The target was a PIN family toxin component of a toxin-antitoxin system from Pseudomonadota.

Target sequence: MRIVVDTNVFVSAALKDKSLPSIALHLTTQRAVLLKSVATEKQLLEVIARPYLASLIAAATSDWFKQLMAKAELVSITEKIAACRDTTDDKFLELAVNGHADFILTGDADLLVLNPFRGIPIVAPATFVQGASR

Starting binder: QVLEEKTFSNFQLMLEFLIKAALKFGASVKGASFEKIIDKGKERVRVTLPLNDKGEVVVVKISPRMAKSLIKYIEFISEQ

Computed backbone of the complex, before any changes:
């Protein structure tokens, strides 16, 4: 199982422990290969380092995210994609296509509307987790 | 008895439909069964989700590719 996780899922998980994004991220890291690109890793590390967010995120959580990025499979981006309304989100589609992802996890409506993208399902964290209950 | 039957081309909407039905009846998407069908000359997969022991079900019809993704999802959530 190979999964792409939108940066905002990491941020949401960091800001609210035991939230649906947090549960989805934990489940993904326990049971799947997390994919990264140079661009998606850079974005995550820059976002969690912003002074405002760094003051709200526990140091242990930031260390955990750095460990997840160190363990993630690095994918080389050979095919560029321009499909999102917000072009800054195209990096997740690029990662998924070039990395042969099985799923993309995001709560972003602009990504969810593209579902499936070249046969790759795009799933909200809440939906992904709720199917596992019971 | 088929309480509801729908065709989907969006994976998130299909999965939400199945999960909502499962939660309402205390069932699980893990109980889904899969049958290849021909629907208007196209190969599709009929996914049947049992809701209870009384034979009530919901059904979705999806592409073979989407069905493979749903199977992968079910296997993933069934792992320990």
């Amino acid at each position: 199982m190979r999964i792409v996780v939108d940066t905002n899922v990491f941020v949401s998980a960091a800001l609210k422990d035991k939230s649906l994004p947090s549960i989805a991220l934990h489940l993904t890291t326990q049971r799947a290969v997390l994919l990264k690109s140079v661009a998606t890793e850079k974005q995550l590390l820059e976002v969690i380092a912003r002074p405002y967010l760094a003051s709200l995120i526990a140091a242990a959580t930031s260390d955990w995210f750095k460990q997840l990025m160190a363990k993630a499979e690095l994918v080389s981006i050979t095919e560029k994609i321009a499909a999102c309304r917000d072009t800054t989100d195209d990096k997740f589609l690029e990662l998924a296509v070039n990395g042969h992802a099985d799923f993309i996890l995001t709560g972003d409506a602009d990504l969810l509307v593209l579902n499936p993208f070249r046969g790759i399902p795009i799933v909200a964290p809440a939906t992904f987790v709720q199917g596992a209950s019971r | 008895q088929v309480l509801e039957e729908k065709t989907f081309s969006n994976f998130q909407l299909m999965l939400e439909f199945l999960i909502k039905a499962a939660l309402k009846f205390g069932a699980s998407v893990k109980g889904a069964s899969f049958e290849k069908i021909i629907d208007k000359g196209k190969e599709r997969v009929r996914v049947t989700l049992p809701l209870n022991d009384k034979g009530e079900v919901v059904v979705v019809k999806i592409s073979p590719r989407m069905a493979k993704s749903l199977i992968k999802y079910i296997e993933f959530i069934s792992e320990q």

All structures and outcomes were computed rather than measured, with each swap judged from a model's assessment of the interface.

## Trial 1

R65M, F76T, I77A and E79K were made together. The binder's Arg65 had contacted target Arg118 and Gly119, while its Phe76 lay against target Met1, Leu27, Arg31 and Phe128. Its Ile77 met target Ala132, and its Glu79 grazed target Arg31. The predicted loss was large, and the variant could not be placed reliably. Shrinking two hydrophobic side chains may have contributed.

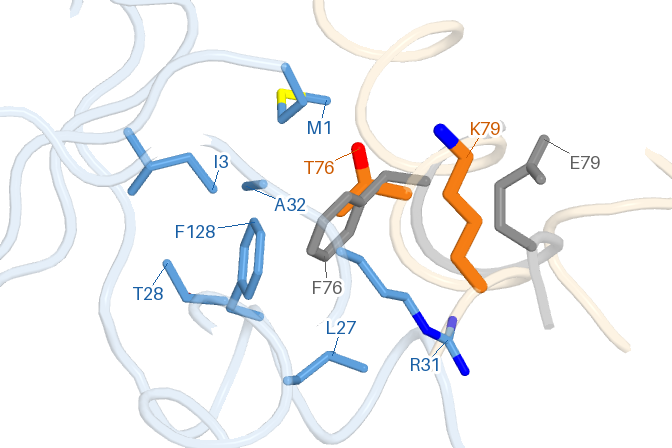
F76T and E79K overlaid on the earlier pose (old side chains gray, new orange), near target Leu27, Arg31 and Phe128 (blue). Only one of the repeated predictions is pictured each time, with dashes for its possible hydrogen bonds; a bond that most other predictions lack is treated as absent in the text.

## Trial 2

Of the binder residues replaced in S9N, A32L, E43P and R65S, only Arg65 had made substantial contact, including a hydrogen bond to the target's Arg118 backbone. The variant scored below the working design. Serine lost that bond, and binder Tyr73 stopped packing against target Gly131, although a proline within a binder strand could also have been responsible.

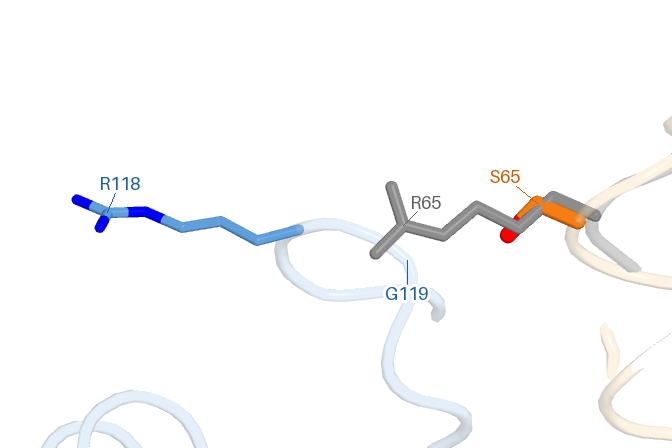
R65S beside target Arg118 and Gly119.

## Trial 3

F25H and K30R changed a first-helix residue with no lasting target contact and a loop lysine that brushed target Arg134. Predicted binding was essentially unchanged. The new arginine hydrogen-bonded to the backbone of target Ala132, apparently adding little.

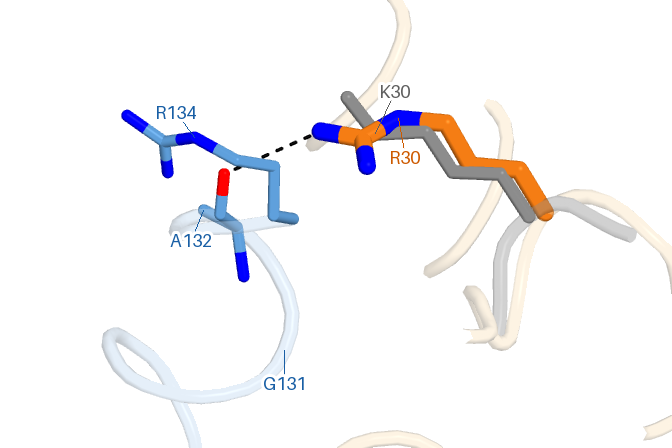
K30R near target Gly131, Ala132 and Arg134.

## Trial 4

S28K altered a non-contacting loop residue, while F76L removed the second-helix ring lying against target Met1, Leu27, Arg31 and Phe128. This pair was predicted to bind worse. Leucine kept the same partners and the lysine reached target Arg134, so the contacts offered no clear explanation. Leucine may have filled the site less fully.

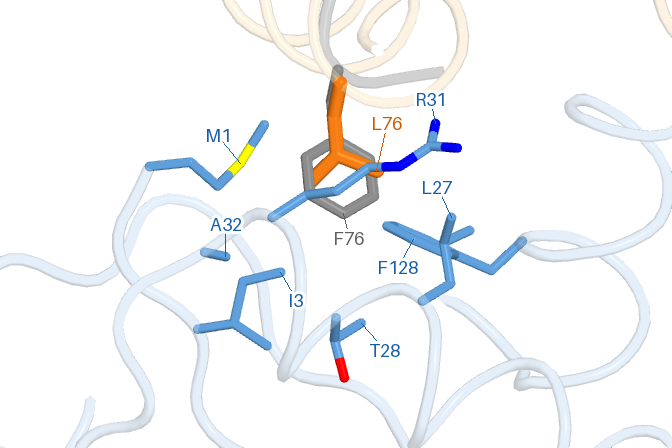
F76L among target Met1, Leu27, Arg31 and Phe128.

## Trial 5

R65Q and F76M replaced the arginine bonded to target Arg118 and the ring beside target Leu27 and Phe128. A predicted loss followed. Glutamine retained only target Gly119, while methionine traded target Leu27 for Thr28 and lost a backbone hydrogen bond to target Arg31. A flexible chain may have suited this patch less than a ring, but the swaps were not separated.

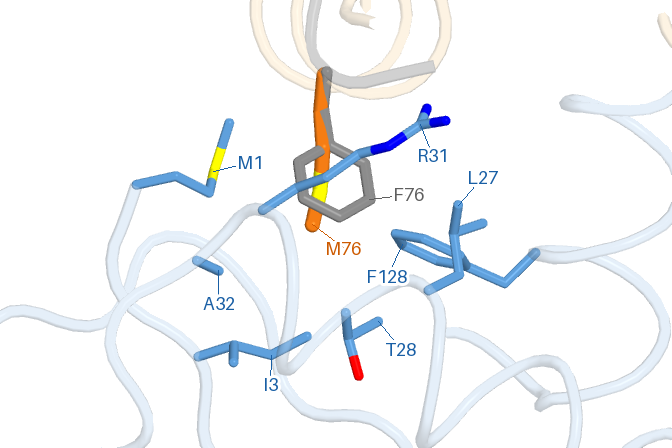
F76M with target Leu27, Thr28, Arg31 and Phe128.

## Trial 6

K30R alone replaced the lysine that skimmed target Arg134. The variant scored about level with the working design. Arginine hydrogen-bonded to the backbones of target Ala132 and Arg134, but such bonds at a chain end may scarcely outweigh those with water.

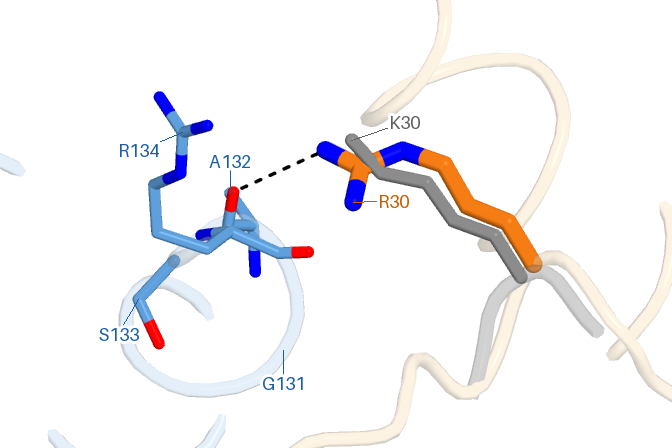
K30R alongside target Ala132, Ser133 and Arg134.

## Trial 7

S69I changed a second-helix serine resting against target Pro121. The variant was predicted to bind far worse, and no dependable arrangement of the complex emerged. The bulkier, branched isoleucine probably did not fit where the helix approached the target.

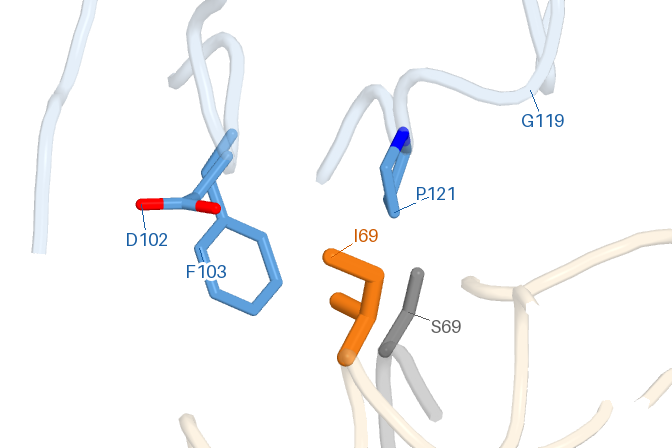
S69I near target Phe103 and Pro121.

## Trial 8

R65N and E79A removed the arginine contacting target Arg118 and Gly119 and the glutamate grazing target Arg31. The pair gave a predicted gain and was carried forward. Binder Asn65 made no persistent contact, so the arginine's bond appeared dispensable. Elsewhere, binder Asn10 gained a hydrogen bond to the target's Leu112 backbone, and binder Lys72 settled against target Phe103. Subtle reseating may have helped, though neither swap could be credited alone.

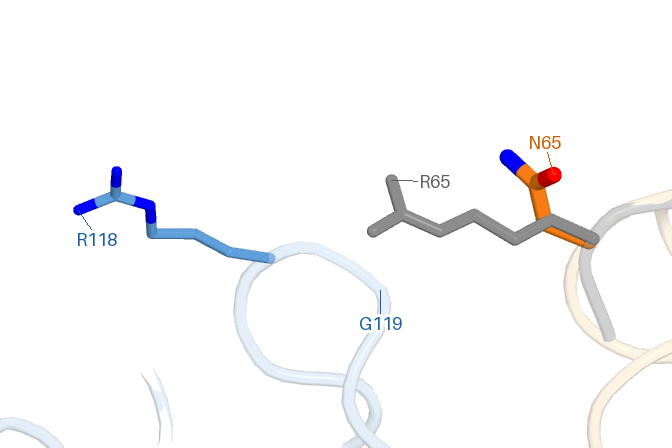
R65N next to target Arg118 and Gly119.

## Trial 9

Q12Y and F76Q affected both helices. Binder Gln12 had touched target Leu112 and hydrogen-bonded to Ala124 and Thr127, while binder Phe76 covered the patch around target Ile3, Leu27 and Phe128. The variant scored far below the working design and lacked a reliable pose. Crowding at position 12, or a polar amide in a largely hydrophobic site, could have explained this.

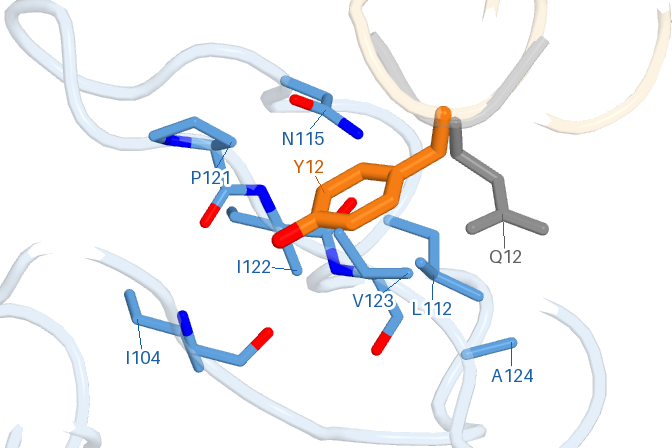
Q12Y overlaid on the earlier pose, near target Leu112, Val123 and Ala124.

## Trial 10

I19V shortened a first-helix side chain touching target Thr127, Gln130 and Gly131. It was predicted to bind better and joined the working design. Valine kept the latter two contacts, binder Leu23 reached target Gln130, and binder Tyr73 shifted a hydrogen bond from the backbone of target Gly131 to Ala132. The smaller residue may have let the helix sit closer.

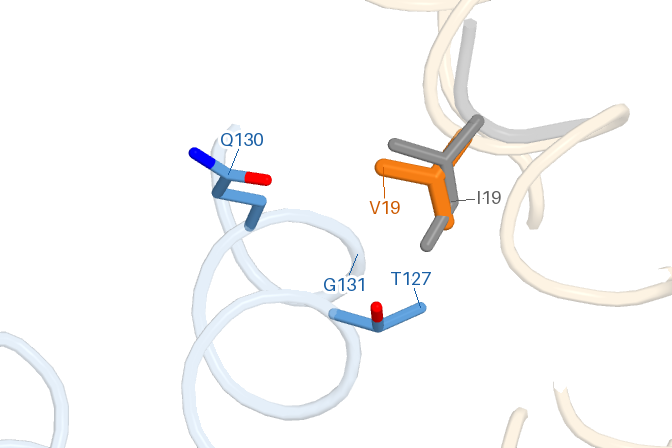
I19V facing target Thr127, Gln130 and Gly131.

## Trial 11

L23V and A27L replaced the leucine against target Gln130 and a loop alanine just reaching target Arg134. The result was a large predicted loss. Neither new residue held a contact, and binder Asn10, Val19 and Lys72 each lost an interaction. Valine's shorter reach or the bulkier loop may have displaced the binder.

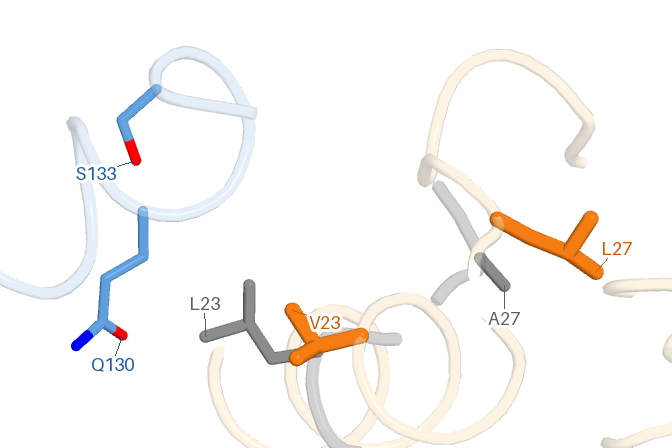
L23V and A27L near target Gln130 and Ser133.

## Trial 12

L23M changed only the leucine lying against target Gln130. The variant scored below the working design. Methionine kept that contact, and binder Ser28 gained a hydrogen bond to the target's Arg134 backbone, so the contacts did not explain the loss. Leucine's shape may simply have fitted better.

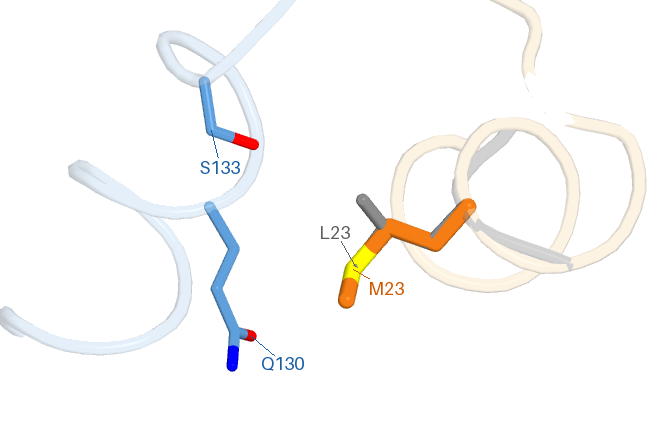
L23M beside target Gln130 and Ser133.

## Trial 13

F25H, K30R, K36E and A79Q were combined. Binder Phe25 and Lys36 had lacked stable contacts, whereas its Lys30 and Ala79 hydrogen-bonded to target Arg134 and Arg31, respectively. The variant scored above the working design and replaced it. The new arginine bonded to the backbones of target Ala132 and Ser133, and the glutamine added packing against target Arg31. Since F25H and K30R had been neutral earlier, A79Q or K36E may have mattered more, although the background had changed.

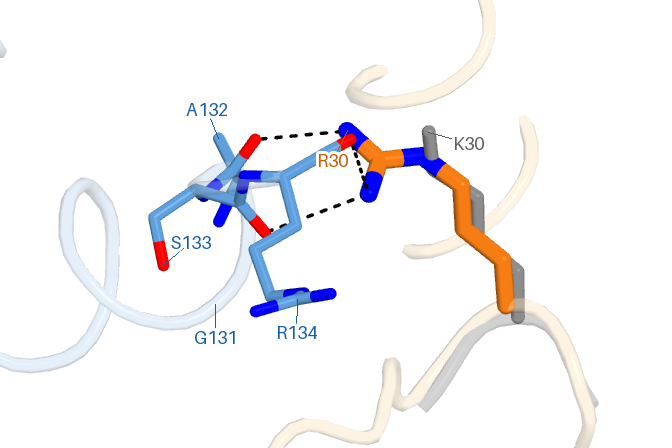
K30R with target Ala132, Ser133 and Arg134.

## Trial 14

N10D, E16Q, G26S and K72Y came together. Binder Asn10 had hydrogen-bonded to target Leu112 and Asn115, and binder Gly26 to target Arg134. Binder Glu16 had grazed target Thr127, and binder Lys72 formed a salt bridge with target Asp102. Predicted binding was much worse. The salt bridge and the bonds to Leu112 and Arg134 disappeared, though the glutamine bonded to Thr127. Lost charge pairing was one plausible cause.

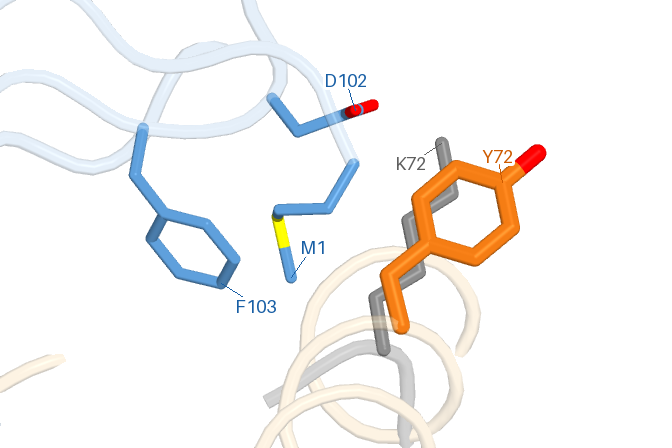
K72Y near target Met1, Asp102 and Phe103.

## Trial 15

Q79P replaced the loop glutamine that leaned on target Arg31 and bonded to it through the backbone. There was no appreciable predicted change, and glutamine was retained. Proline made no lasting contact, but a backbone bond to Arg31 moved from binder Ile77 to Ser78, suggesting an adaptable chain end.

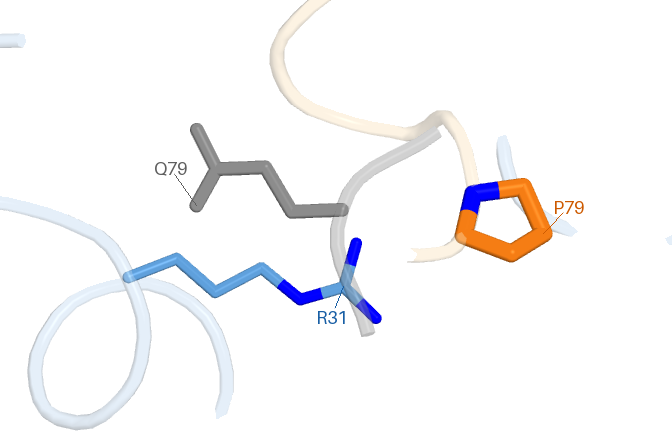
Q79P beside target Arg31.

## Trial 16

N10F, Q12Y, S69M and F76T replaced residues whose target partners included Asn115, Thr127, Pro121 and Phe128, respectively. The variant scored far below the working design, with no trustworthy placement. Enlarging three polar residues while removing a contact ring probably spoiled the fit, but their individual effects were unresolved.

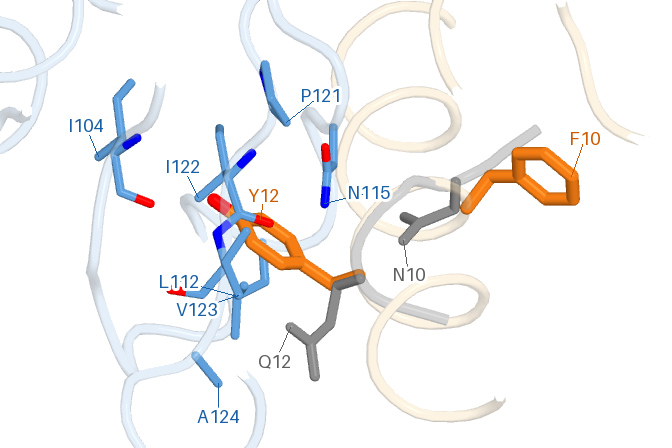
Q12Y and N10F overlaid on the earlier pose, near target Leu112, Asn115 and Ala124.

## Trial 17

N10D, I77F, S78T and Q79M changed the asparagine bonded to target Leu112 and Asn115 and three residues near target Arg31, of which the isoleucine also touched target Ala132. A large predicted loss resulted. Aspartate kept only the Asn115 bond, phenylalanine reached target Leu27 and Phe128, and binder positions 77 and 79 lost their backbone bonds to Arg31. The new charge or a displaced helix end may have outweighed the added packing.

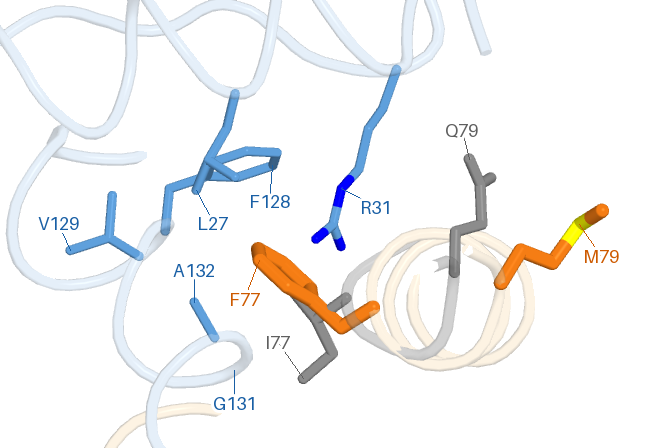
I77F and Q79M among target Leu27, Arg31, Phe128 and Ala132.

## Final design

The best design came from trial 13 and carried I19V, F25H, K30R, K36E, R65N and E79Q relative to the start. It was predicted to bind far better than the starting binder, with a confidently modelled interface.

Final binder: QVLEEKTFSNFQLMLEFLVKAALKHGASVRGASFEEIIDKGKERVRVTLPLNDKGEVVVVKISPNMAKSLIKYIEFISQQ

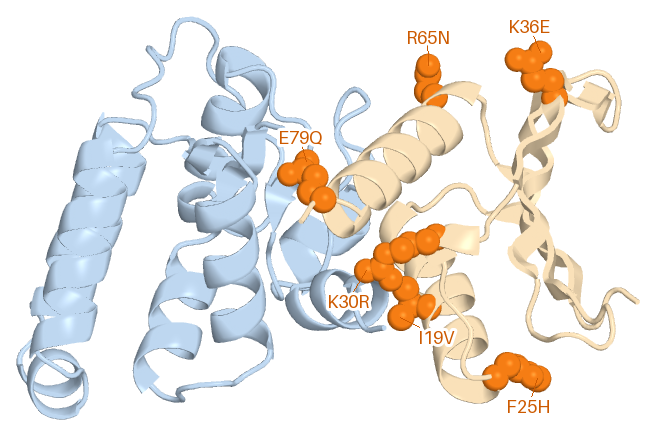
The final complex, with the target pale blue, the binder pale orange and side chains differing from the start as orange spheres.

## What the predictions favored

The favored interface rested on three binder aromatics: Phe11 against target Phe103, Pro121 and Val123; Tyr73 against target Phe103, Phe128 and Gly131; and Phe76 against target Met1, Ile3, Leu27, Arg31 and Phe128. The first two were never varied. Every variant replacing Phe76 scored lower, although each carried other swaps.

Around these, the predictions favored hydrogen-bonding amides at binder positions 10 and 12 and a lysine at 72 opposite target Asp102, again on evidence from combined swaps. Single swaps favored a small serine over isoleucine at 69, valine over isoleucine at 19, and leucine over methionine at 23, while positions 30 and 79 were tolerant. The predictions argued most directly against bulk at 69, and more tentatively against aspartate at 10, aromatics at 12, 72 or 77, and loss of the ring at 76.